Designing a Minibinder Against a CRM Domain-Containing Protein

The target is a CRM domain-containing protein, or possibly one domain of it. Its binding site spans a helix, the following loop and neighbouring strands, and mixes hydrophobic patches with positively charged lysines.

Target sequence: MTSKQRSYLKGLAMNIDPIFQIGKSSLTPEITNAVAEALEARELIKITVLKNCLDEINSLAGVLSERTHSQVVQVIGRKIVLYKQAKEENKRKIALPK

Starting binder, 87 residues long: NVMKKLKRIKKKLKKIEKQAKKATSEDEVEKLSDKADDVAQALKKLAKKNKGDGKAKKIIKFQKAQTQKIKKKLYKKWEKLAKKANQ

The two are predicted to dock like this:
């Protein structure tokens, strides 16, 4: 992901609401699978890490991106922004700048 | 007490607006947008907890609208700063 593409995705992310909360249990297989499904449907998602989650946020973002084969766009405050191009061509909504 | 929480949210939104006027970088605006997202989530939680409180419900609705207006202003400012940085 280029710096230009990351900036474009950051801009899009300012206009989306968080759709997941990661709490005390941290990353579970259920959460990981739900994130993967949401990435296929939406390509760009925002996740809130609740204060009762004791894992370090940047490490959590890294593990989650690896498990879902996604890219970390941004970690800011207690929020993680992930991007993954949809596998199904008809679900692709985001065109990254060159 | 819901009214105390709504007063705190009012102060946070006023502070975010004030800081948005002074912000000069994408990072500052992004951090302010993150704080506005936190307010939006807090209002959603308060709405669920206070469904039967008509007075709180009206204030929550107003503050939700105010939060969205602030997020739109932050995005417009972010966009200007991002374009300037690319030139």
């Amino acid at each position: 992901m280029t710096s230009k593409q990351r900036s474009y995705l950051k801009g899009l992310a300012m206009n989306i609401d968080p759709i997941f909360q990661i709490g005390k249990s941290s990353l579970t297989p259920e959460i990981t699978n739900a994130v993967a499904e949401a990435l296929e449907a939406r390509e760009l998602i925002k996740i809130t890490v609740l204060k009762n989650c004791l894992d370090e946020i940047n490490s959590l973002a890294g593990v989650l991106s690896e498990r879902t084969h996604s890219q970390v766009v941004q970690v800011i405050g207690r929020k993680i922004v992930l991007y993954k191009q949809a596998k199904e061509e008809n679900k692709r909504k985001i065109a990254l700048p060159k | 007490n819901v009214m105390k929480k709504l007063k705190r949210i009012k102060k946070k939104l006023k502070k975010i607006e004030k800081q948005a006027k002074k912000a000069t970088s994408e990072d500052e605006v992004e951090k302010l947008s993150d704080k506005a997202d936190d307010v939006a989530q807090a209002l959603k939680k308060l709405a669920k907890k206070n469904k039967g409180d008509g007075k709180a419900k009206k204030i929550i609705k107003f503050q939700k609208a105010q939060t969205q207006k602030i997020k739109k202003k932050l995005y417009k400012k972010w966009e200007k700063l991002a374009k300037k940085a690319n030139q």

All structures and binding effects here are predictions, and none of these binders has been made or tested.

At the start, binder helix 2 forms salt bridges from Glu30 to target Lys10, from Asp37 to target Lys46, and from Asp34 and Asp38 to target Lys79. On binder helix 3, Tyr75 and Trp78 lie against target Gly11 and Met14, while Lys71 pairs with target Asp17. Every mutation is in the binder, and each mutant is built from and compared with the best design so far. Mutations carry forward only where stated.

1. Asp34 to Thr and Asp38 to Tyr replace two partners of target Lys79; Asp34 also touches target Ile76. Computed binding goes down sharply. The mutant has no reliable modelled position on the target, plausibly because neither neutral replacement can balance the lysine's charge.

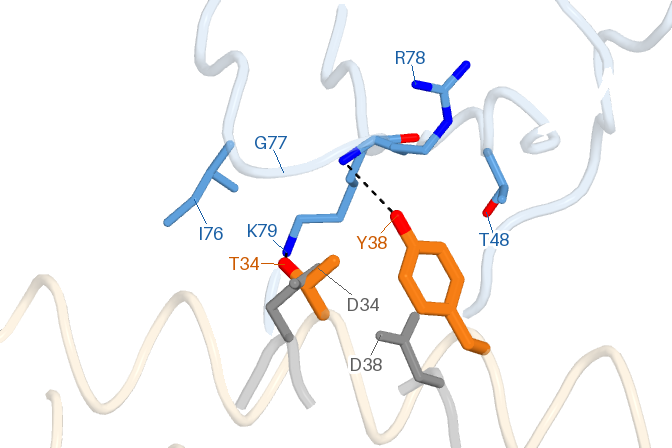
Asp34 to Thr and Asp38 to Tyr near target Ile76 and Lys79, with old side chains gray, new ones orange and target residues blue. Dashes in these pictures mark polar contacts in a single prediction; a bond that most other predictions lack is treated as absent in the text.

2. Asp34 to His changes a partner of target Lys79, and Leu74 to Asn changes a residue that grazes target Met14. The pair is predicted to destabilize the complex greatly. No clear binding arrangement emerges. A lost salt bridge may be responsible, as may asparagine's poor fit in a helix.

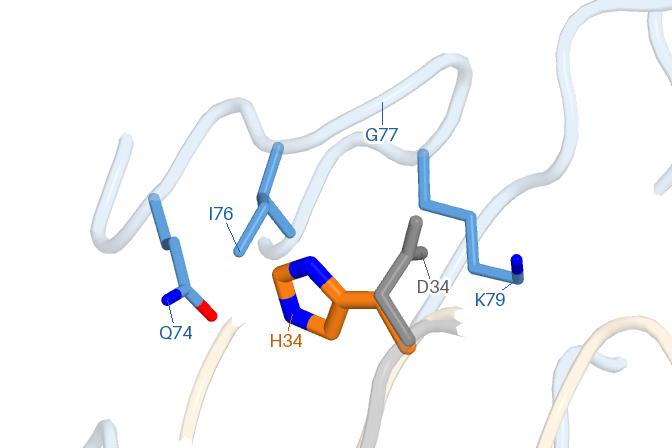
Asp34 to His beside target Gln74, Ile76 and Lys79.

3. Val29 to Tyr, at the fringe of target Met14, comes with Glu30 to Lys, where the glutamate pairs with target Lys10 and hydrogen bonds to target Gln74. This mutant is expected to be a much weaker binder. Its placement is uncertain, but the reversed charge would probably repel target Lys10.

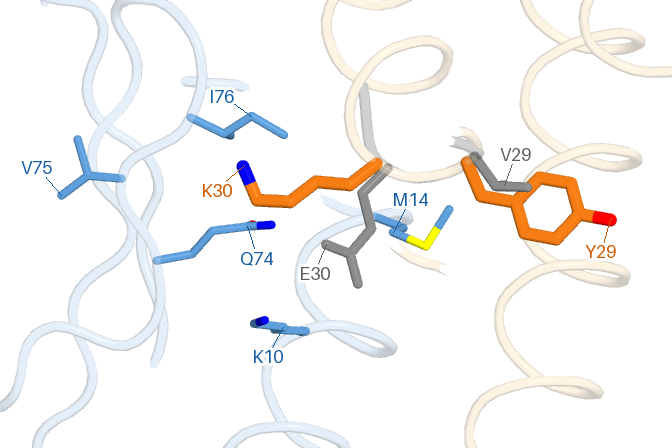
Val29 to Tyr and Glu30 to Lys near target Lys10, Met14 and Gln74.

4. Glu30 to Lys and Asp38 to Tyr replace the acids facing target Lys10 and Lys79, respectively. Together they are predicted to be very harmful. The new contacts cannot be assigned, though removing two acids and adding a lysine seems a poor match for a site rich in positive charge.

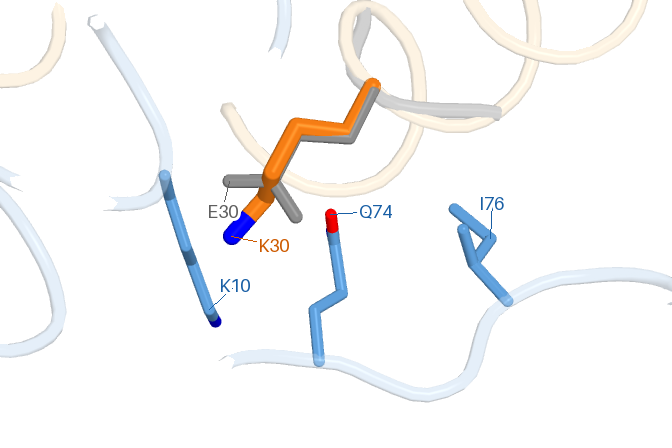
Glu30 to Lys beside target Lys10, Gln74 and Ile76.

5. Ser33 to Thr alters a marginal contact with target Met14, and Asp37 to Lys alters an acid that pairs with target Lys46 but also lies near target Asp17. Computed binding falls steeply. The binder finds no well-defined position, which suggests that repelling target Lys46 costs more than attracting target Asp17 could repay. The threonine may also contribute.

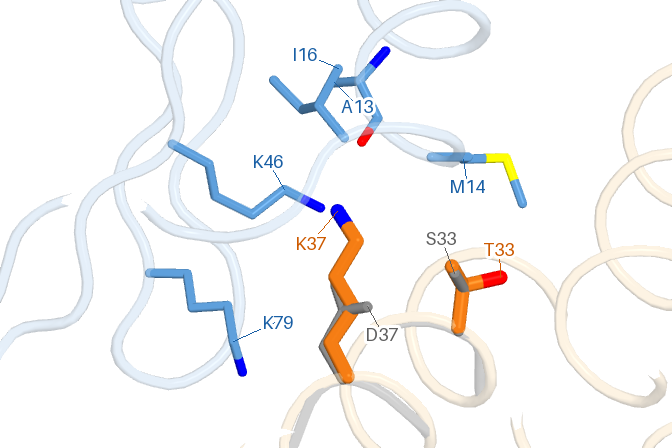
Ser33 to Thr and Asp37 to Lys near target Met14, Lys46 and Lys79.

6. Gln41 to Asp shortens a side chain that touches target Pro18 and hydrogen bonds to target Thr48. Tyr75 to Thr replaces a ring lying over target Gly11, Met14 and Asn15. The combination is predicted to destabilize the complex severely. There is no dependable model of the interface; perhaps both replacements are too short to reach their partners.

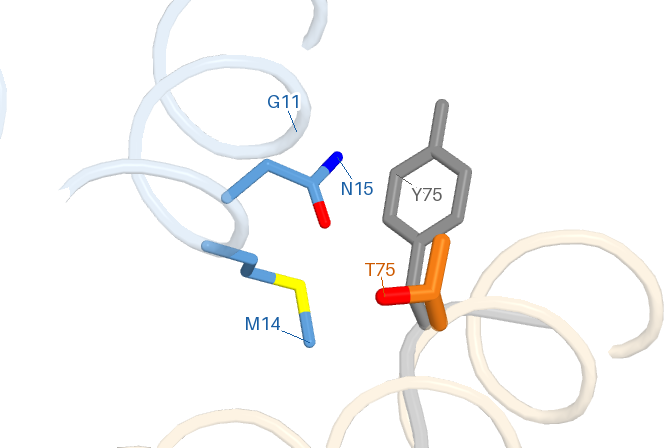
Tyr75 to Thr beside target Gly11, Met14 and Asn15.

7. Trp78 to Thr changes only the residue covering target Ser7, Gly11 and Met14. A far weaker binder is expected. The mutant cannot be placed with confidence. Glycine has no side chain, so target Gly11 probably leaves a shallow hollow that a broad indole ring covers and threonine cannot.

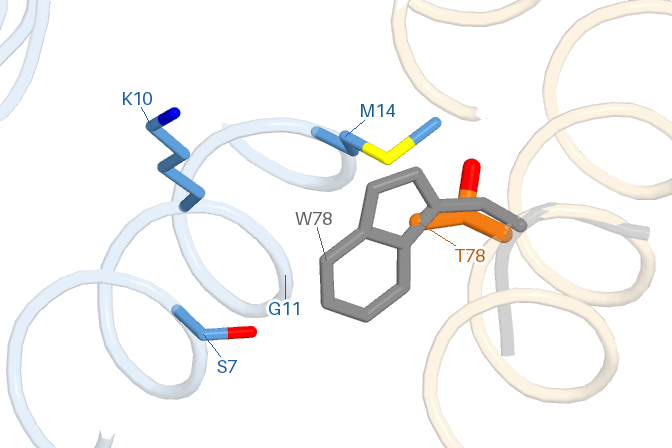
Trp78 to Thr beside target Ser7, Gly11 and Met14.

8. Glu30 to Tyr replaces the partner of target Lys10, and Trp78 to Met replaces the ring on the target helix. Computed binding goes down a long way. No trustworthy arrangement results. Flexible methionine may be a poor substitute for a flat ring, although the missing acid is another possible cause.

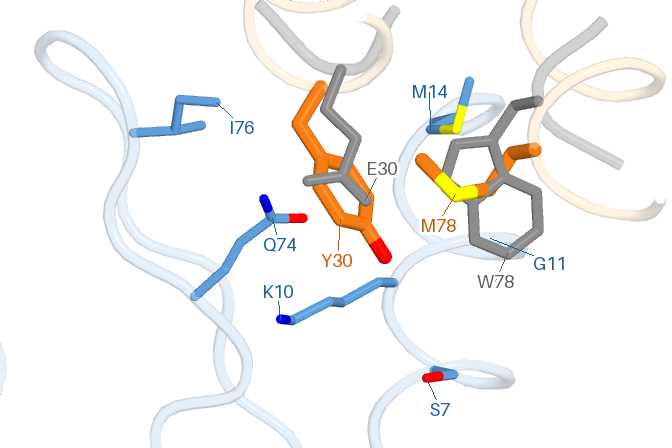
Glu30 to Tyr and Trp78 to Met near target Ser7, Lys10, Met14 and Gln74.

9. Glu30 to His and Asp34 to Trp put rings in place of the acids paired with target Lys10 and Lys79. The change is predicted to be highly harmful. His30 rests on target Lys10 and Met14, and Trp34 on target Gln74 and Ile76, but both salt bridges vanish, as does the hydrogen bond from Gln41 to target Thr48. The new packing and a hydrogen bond from Glu26 to target Ser7 apparently cannot compensate.

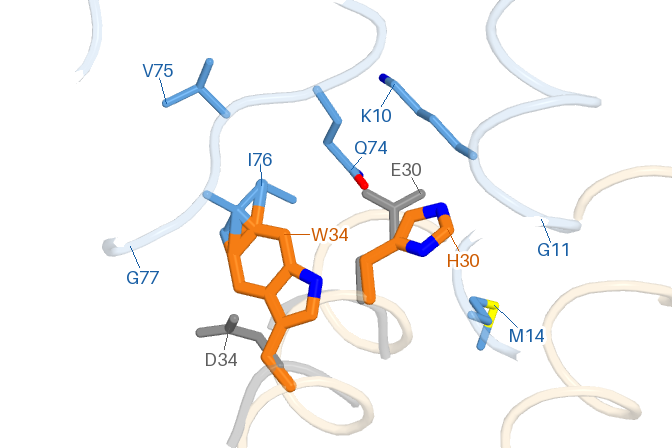
Glu30 to His and Asp34 to Trp near target Lys10, Met14, Gln74 and Ile76.

10. Asp34 to Met changes the acid beside target Ile76 and Lys79, while Gln68 to Arg changes a helix 3 residue with no lasting target contact. Computed binding goes up, and both mutations enter the best design so far. Met34 nestles against target Lys46, Ile76 and Lys79, and binder Lys31 now reaches target Ile76. Binder Lys71 trades its salt bridge for a hydrogen bond to the backbone of target Met14. Methionine likely suits the isoleucine and the lysines' hydrocarbon stems. Arg68 still makes no steady contact, but an indirect contribution remains possible.

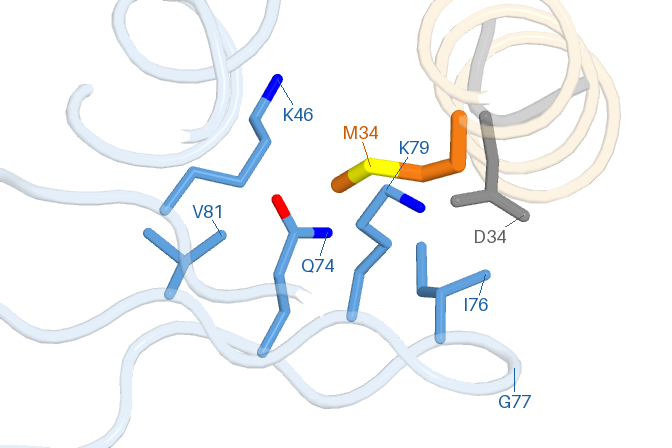
Asp34 to Met among target Lys46, Ile76 and Lys79.

11. Gln41 to Arg alters the contact with target Pro18 and Thr48, and Lys71 to Arg alters the hydrogen bond donor to target Met14's backbone. The pair is predicted to destabilize the complex strongly. Arg71 forms a salt bridge with target Asp17, but Arg41 only brushes target Gln21 and Thr48. Its positive charge may be unwelcome near target Lys79.

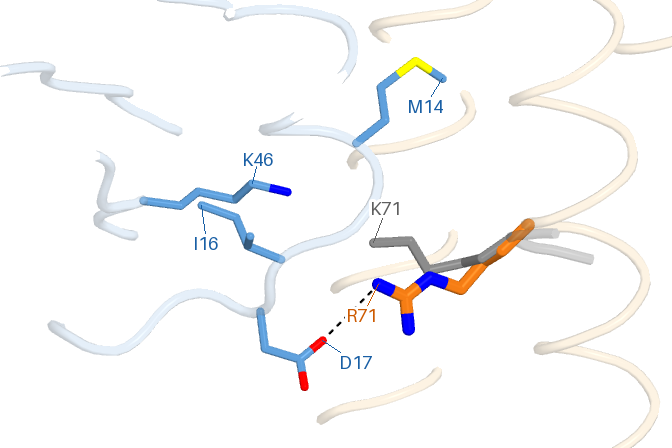
Lys71 to Arg beside target Met14, Asp17 and Lys46.

12. Gln41 to Glu puts a charge on the residue touching target Pro18 and Thr48. This mutation is predicted to stabilize the complex and joins the best design so far. Glu41 keeps those contacts, adding a hydrogen bond to target Gln21 and a salt bridge with target Lys79. The likely advantage is that it combines glutamine's reach with a complementary charge.

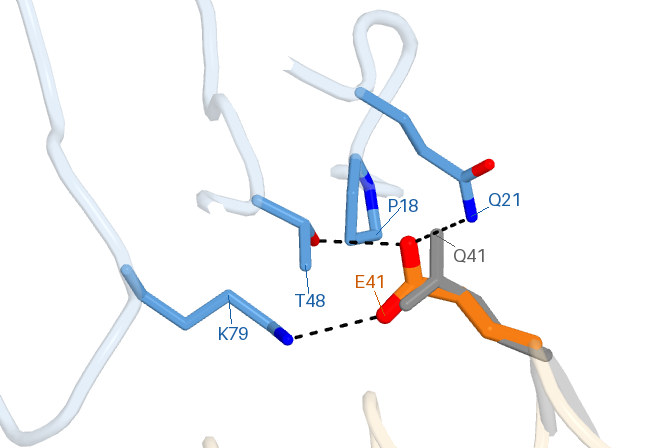
Gln41 to Glu among target Pro18, Gln21, Thr48 and Lys79.

13. Met34 to Asp restores the original acid where methionine touches target Lys46, Gln74, Ile76 and Lys79. Tyr75 to Gln replaces the ring over target Gly11, Met14 and Asn15. The mutant is expected to be a weaker binder. Asp34 and Glu30 regain their salt bridges, but the methionine's packing is gone. Gln75 hydrogen bonds to target Gly11's backbone and no longer covers target Asn15. The lost packing seems to outweigh the polar gains, though the two mutations cannot be separated.

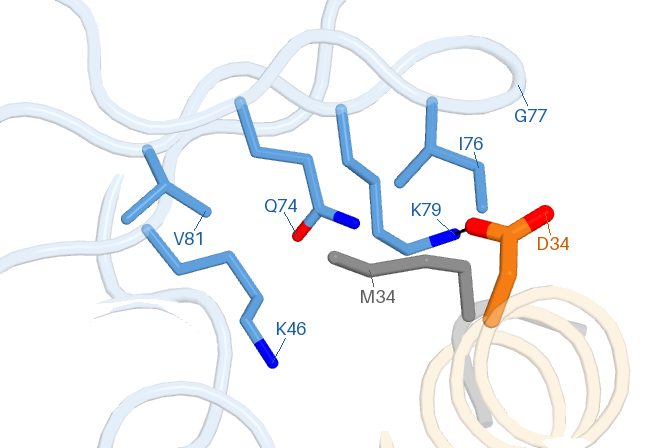
Met34 to Asp among target Lys46, Gln74, Ile76 and Lys79.

14. Ala82 to Phe enlarges a helix 3 residue that has no consistent contact with the target. Computed binding goes down. Phe82 reaches target Ser7 and binder Ser33 settles against target Met14, while Trp78 loses a contact it had acquired with target Lys10. The new ring may disturb the tryptophan one turn away, but the contacts do not clearly explain the result.

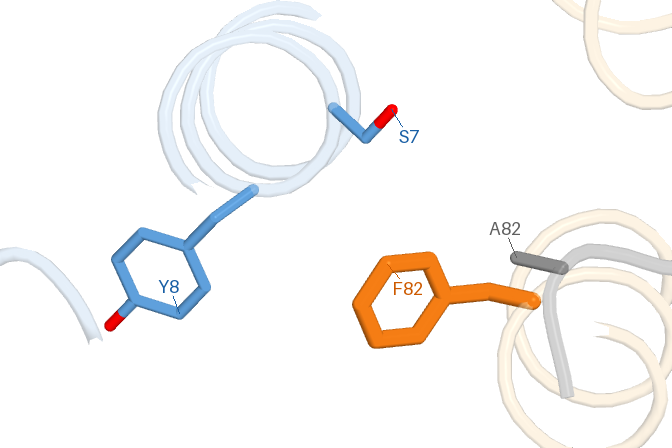
Ala82 to Phe beside target Ser7 and Tyr8.

15. Ser33 to Ala trims a residue skimming target Met14, and Trp78 to Arg replaces the ring on target Ser7, Lys10, Gly11 and Met14. The predicted effect is very harmful. No convincing bound structure appears. Arginine probably covers this patch poorly and brings positive charge close to target Lys10.

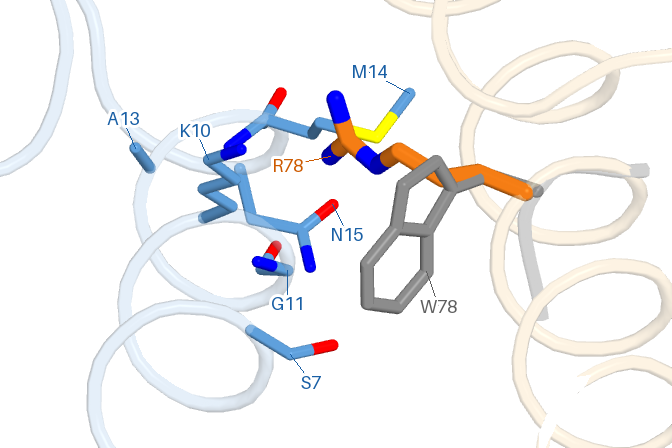
Trp78 to Arg beside target Ser7, Lys10, Gly11 and Met14.

16. Trp78 to Gln, on its own, puts a neutral polar side chain at that same patch of target helix. Computed binding drops heavily. The binder's position is again unresolved. Since glutamine and threonine each have this effect alone, the indole's large, flat surface is probably what matters.

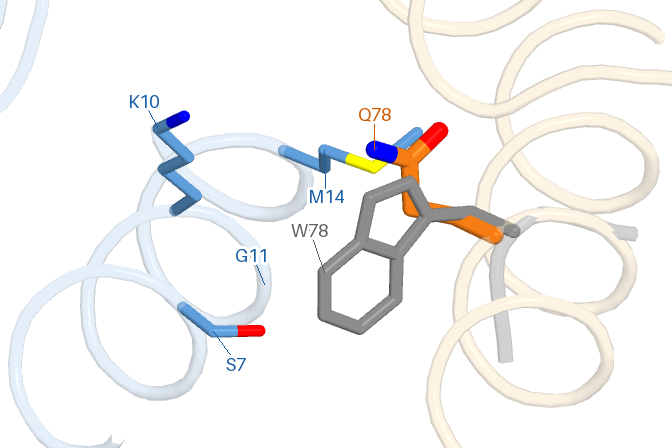
Trp78 to Gln beside target Ser7, Lys10, Gly11 and Met14.

17. Ser33 to Leu and Leu74 to Trp enlarge two residues that lightly touch target Met14. This is expected to be a much weaker binder. Without a reliable structure the cause is uncertain, but the added bulk may crowd that methionine or the binder's own helices.

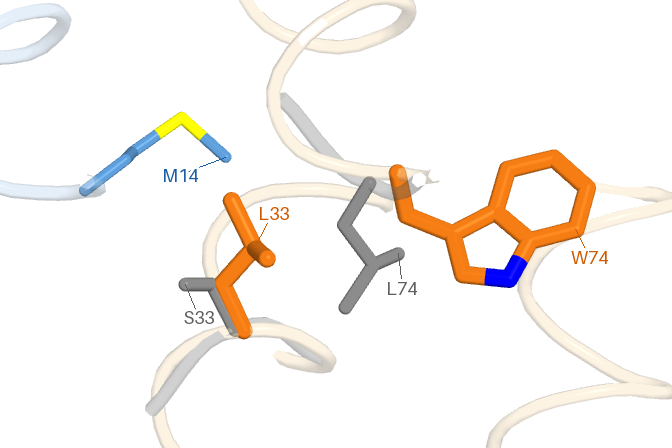
Ser33 to Leu and Leu74 to Trp around target Met14.

18. Val29 to Tyr enlarges a residue at the edge of target Met14, and Ala82 to Phe enlarges one with no regular target contact. The pair is predicted to be helpful, and both are kept. Tyr29 still only grazes target Met14, while Phe82 lies against target Ser7 and Tyr8. Binder Lys71 gains a hydrogen bond to target Ile16's backbone and recovers its salt bridge with target Asp17. Trp78 loses target Lys10, just as in mutant 14, so that loss alone cannot decide the outcome. Only Tyr29 distinguishes the two mutants, and it may act indirectly by adjusting how the helices sit.

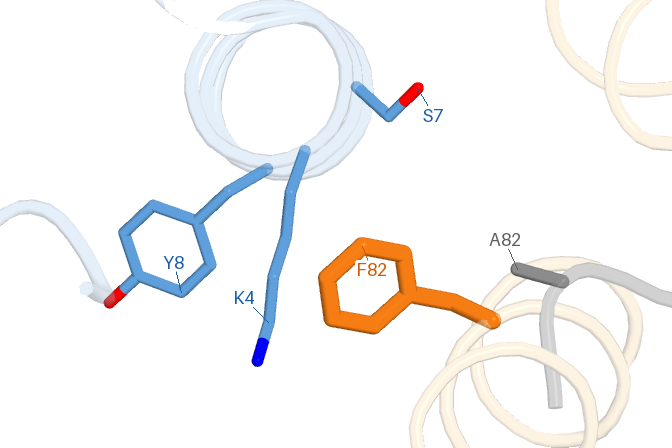
Ala82 to Phe near target Lys4, Ser7 and Tyr8.

Mutant 18 is the best design overall and is expected to be a far stronger binder than the start. It carries Val29 to Tyr, Asp34 to Met, Gln41 to Glu, Gln68 to Arg and Ala82 to Phe, and its interface is predicted with confidence.

Final sequence: NVMKKLKRIKKKLKKIEKQAKKATSEDEYEKLSMKADDVAEALKKLAKKNKGDGKAKKIIKFQKAQTRKIKKKLYKKWEKLFKKANQ

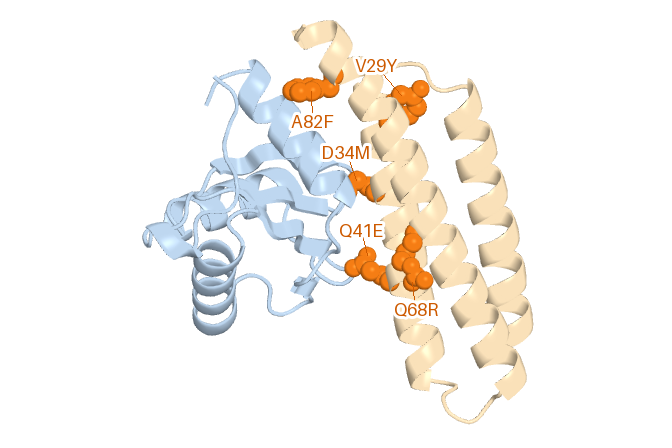
The whole final complex, with the target pale blue, the binder pale orange and side chains that differ from the start as orange spheres.

On binder helix 2, the predictions favor acids around a flexible hydrophobic residue. Asp37 pairs with target Lys46, Asp38 and Glu41 pair with target Lys79, and Glu30 lies against target Lys10. Glutamate at position 41, which also hydrogen bonds to target Thr48, has the most direct support because it is tested alone. Position 34 appears to suit methionine against target Ile76 and the nearby lysines, although that mutation arrives together with Arg68.

On binder helix 3, the predictions favor aromatic rings along the target helix, most clearly Trp78 over target Ser7, Gly11 and Met14, with Tyr75 alongside. Phe82 extends this row to target Tyr8, but is favored only in company with Tyr29. Binder Lys71 supplies polar contacts to the adjoining target loop.

The predictions argue against replacing Trp78. Less directly, since the evidence comes from paired mutations, they also argue against positive charges at binder positions 30, 37 and 41, removing several acids at once, shrinking Tyr75, and enlarging positions 33 and 74 together.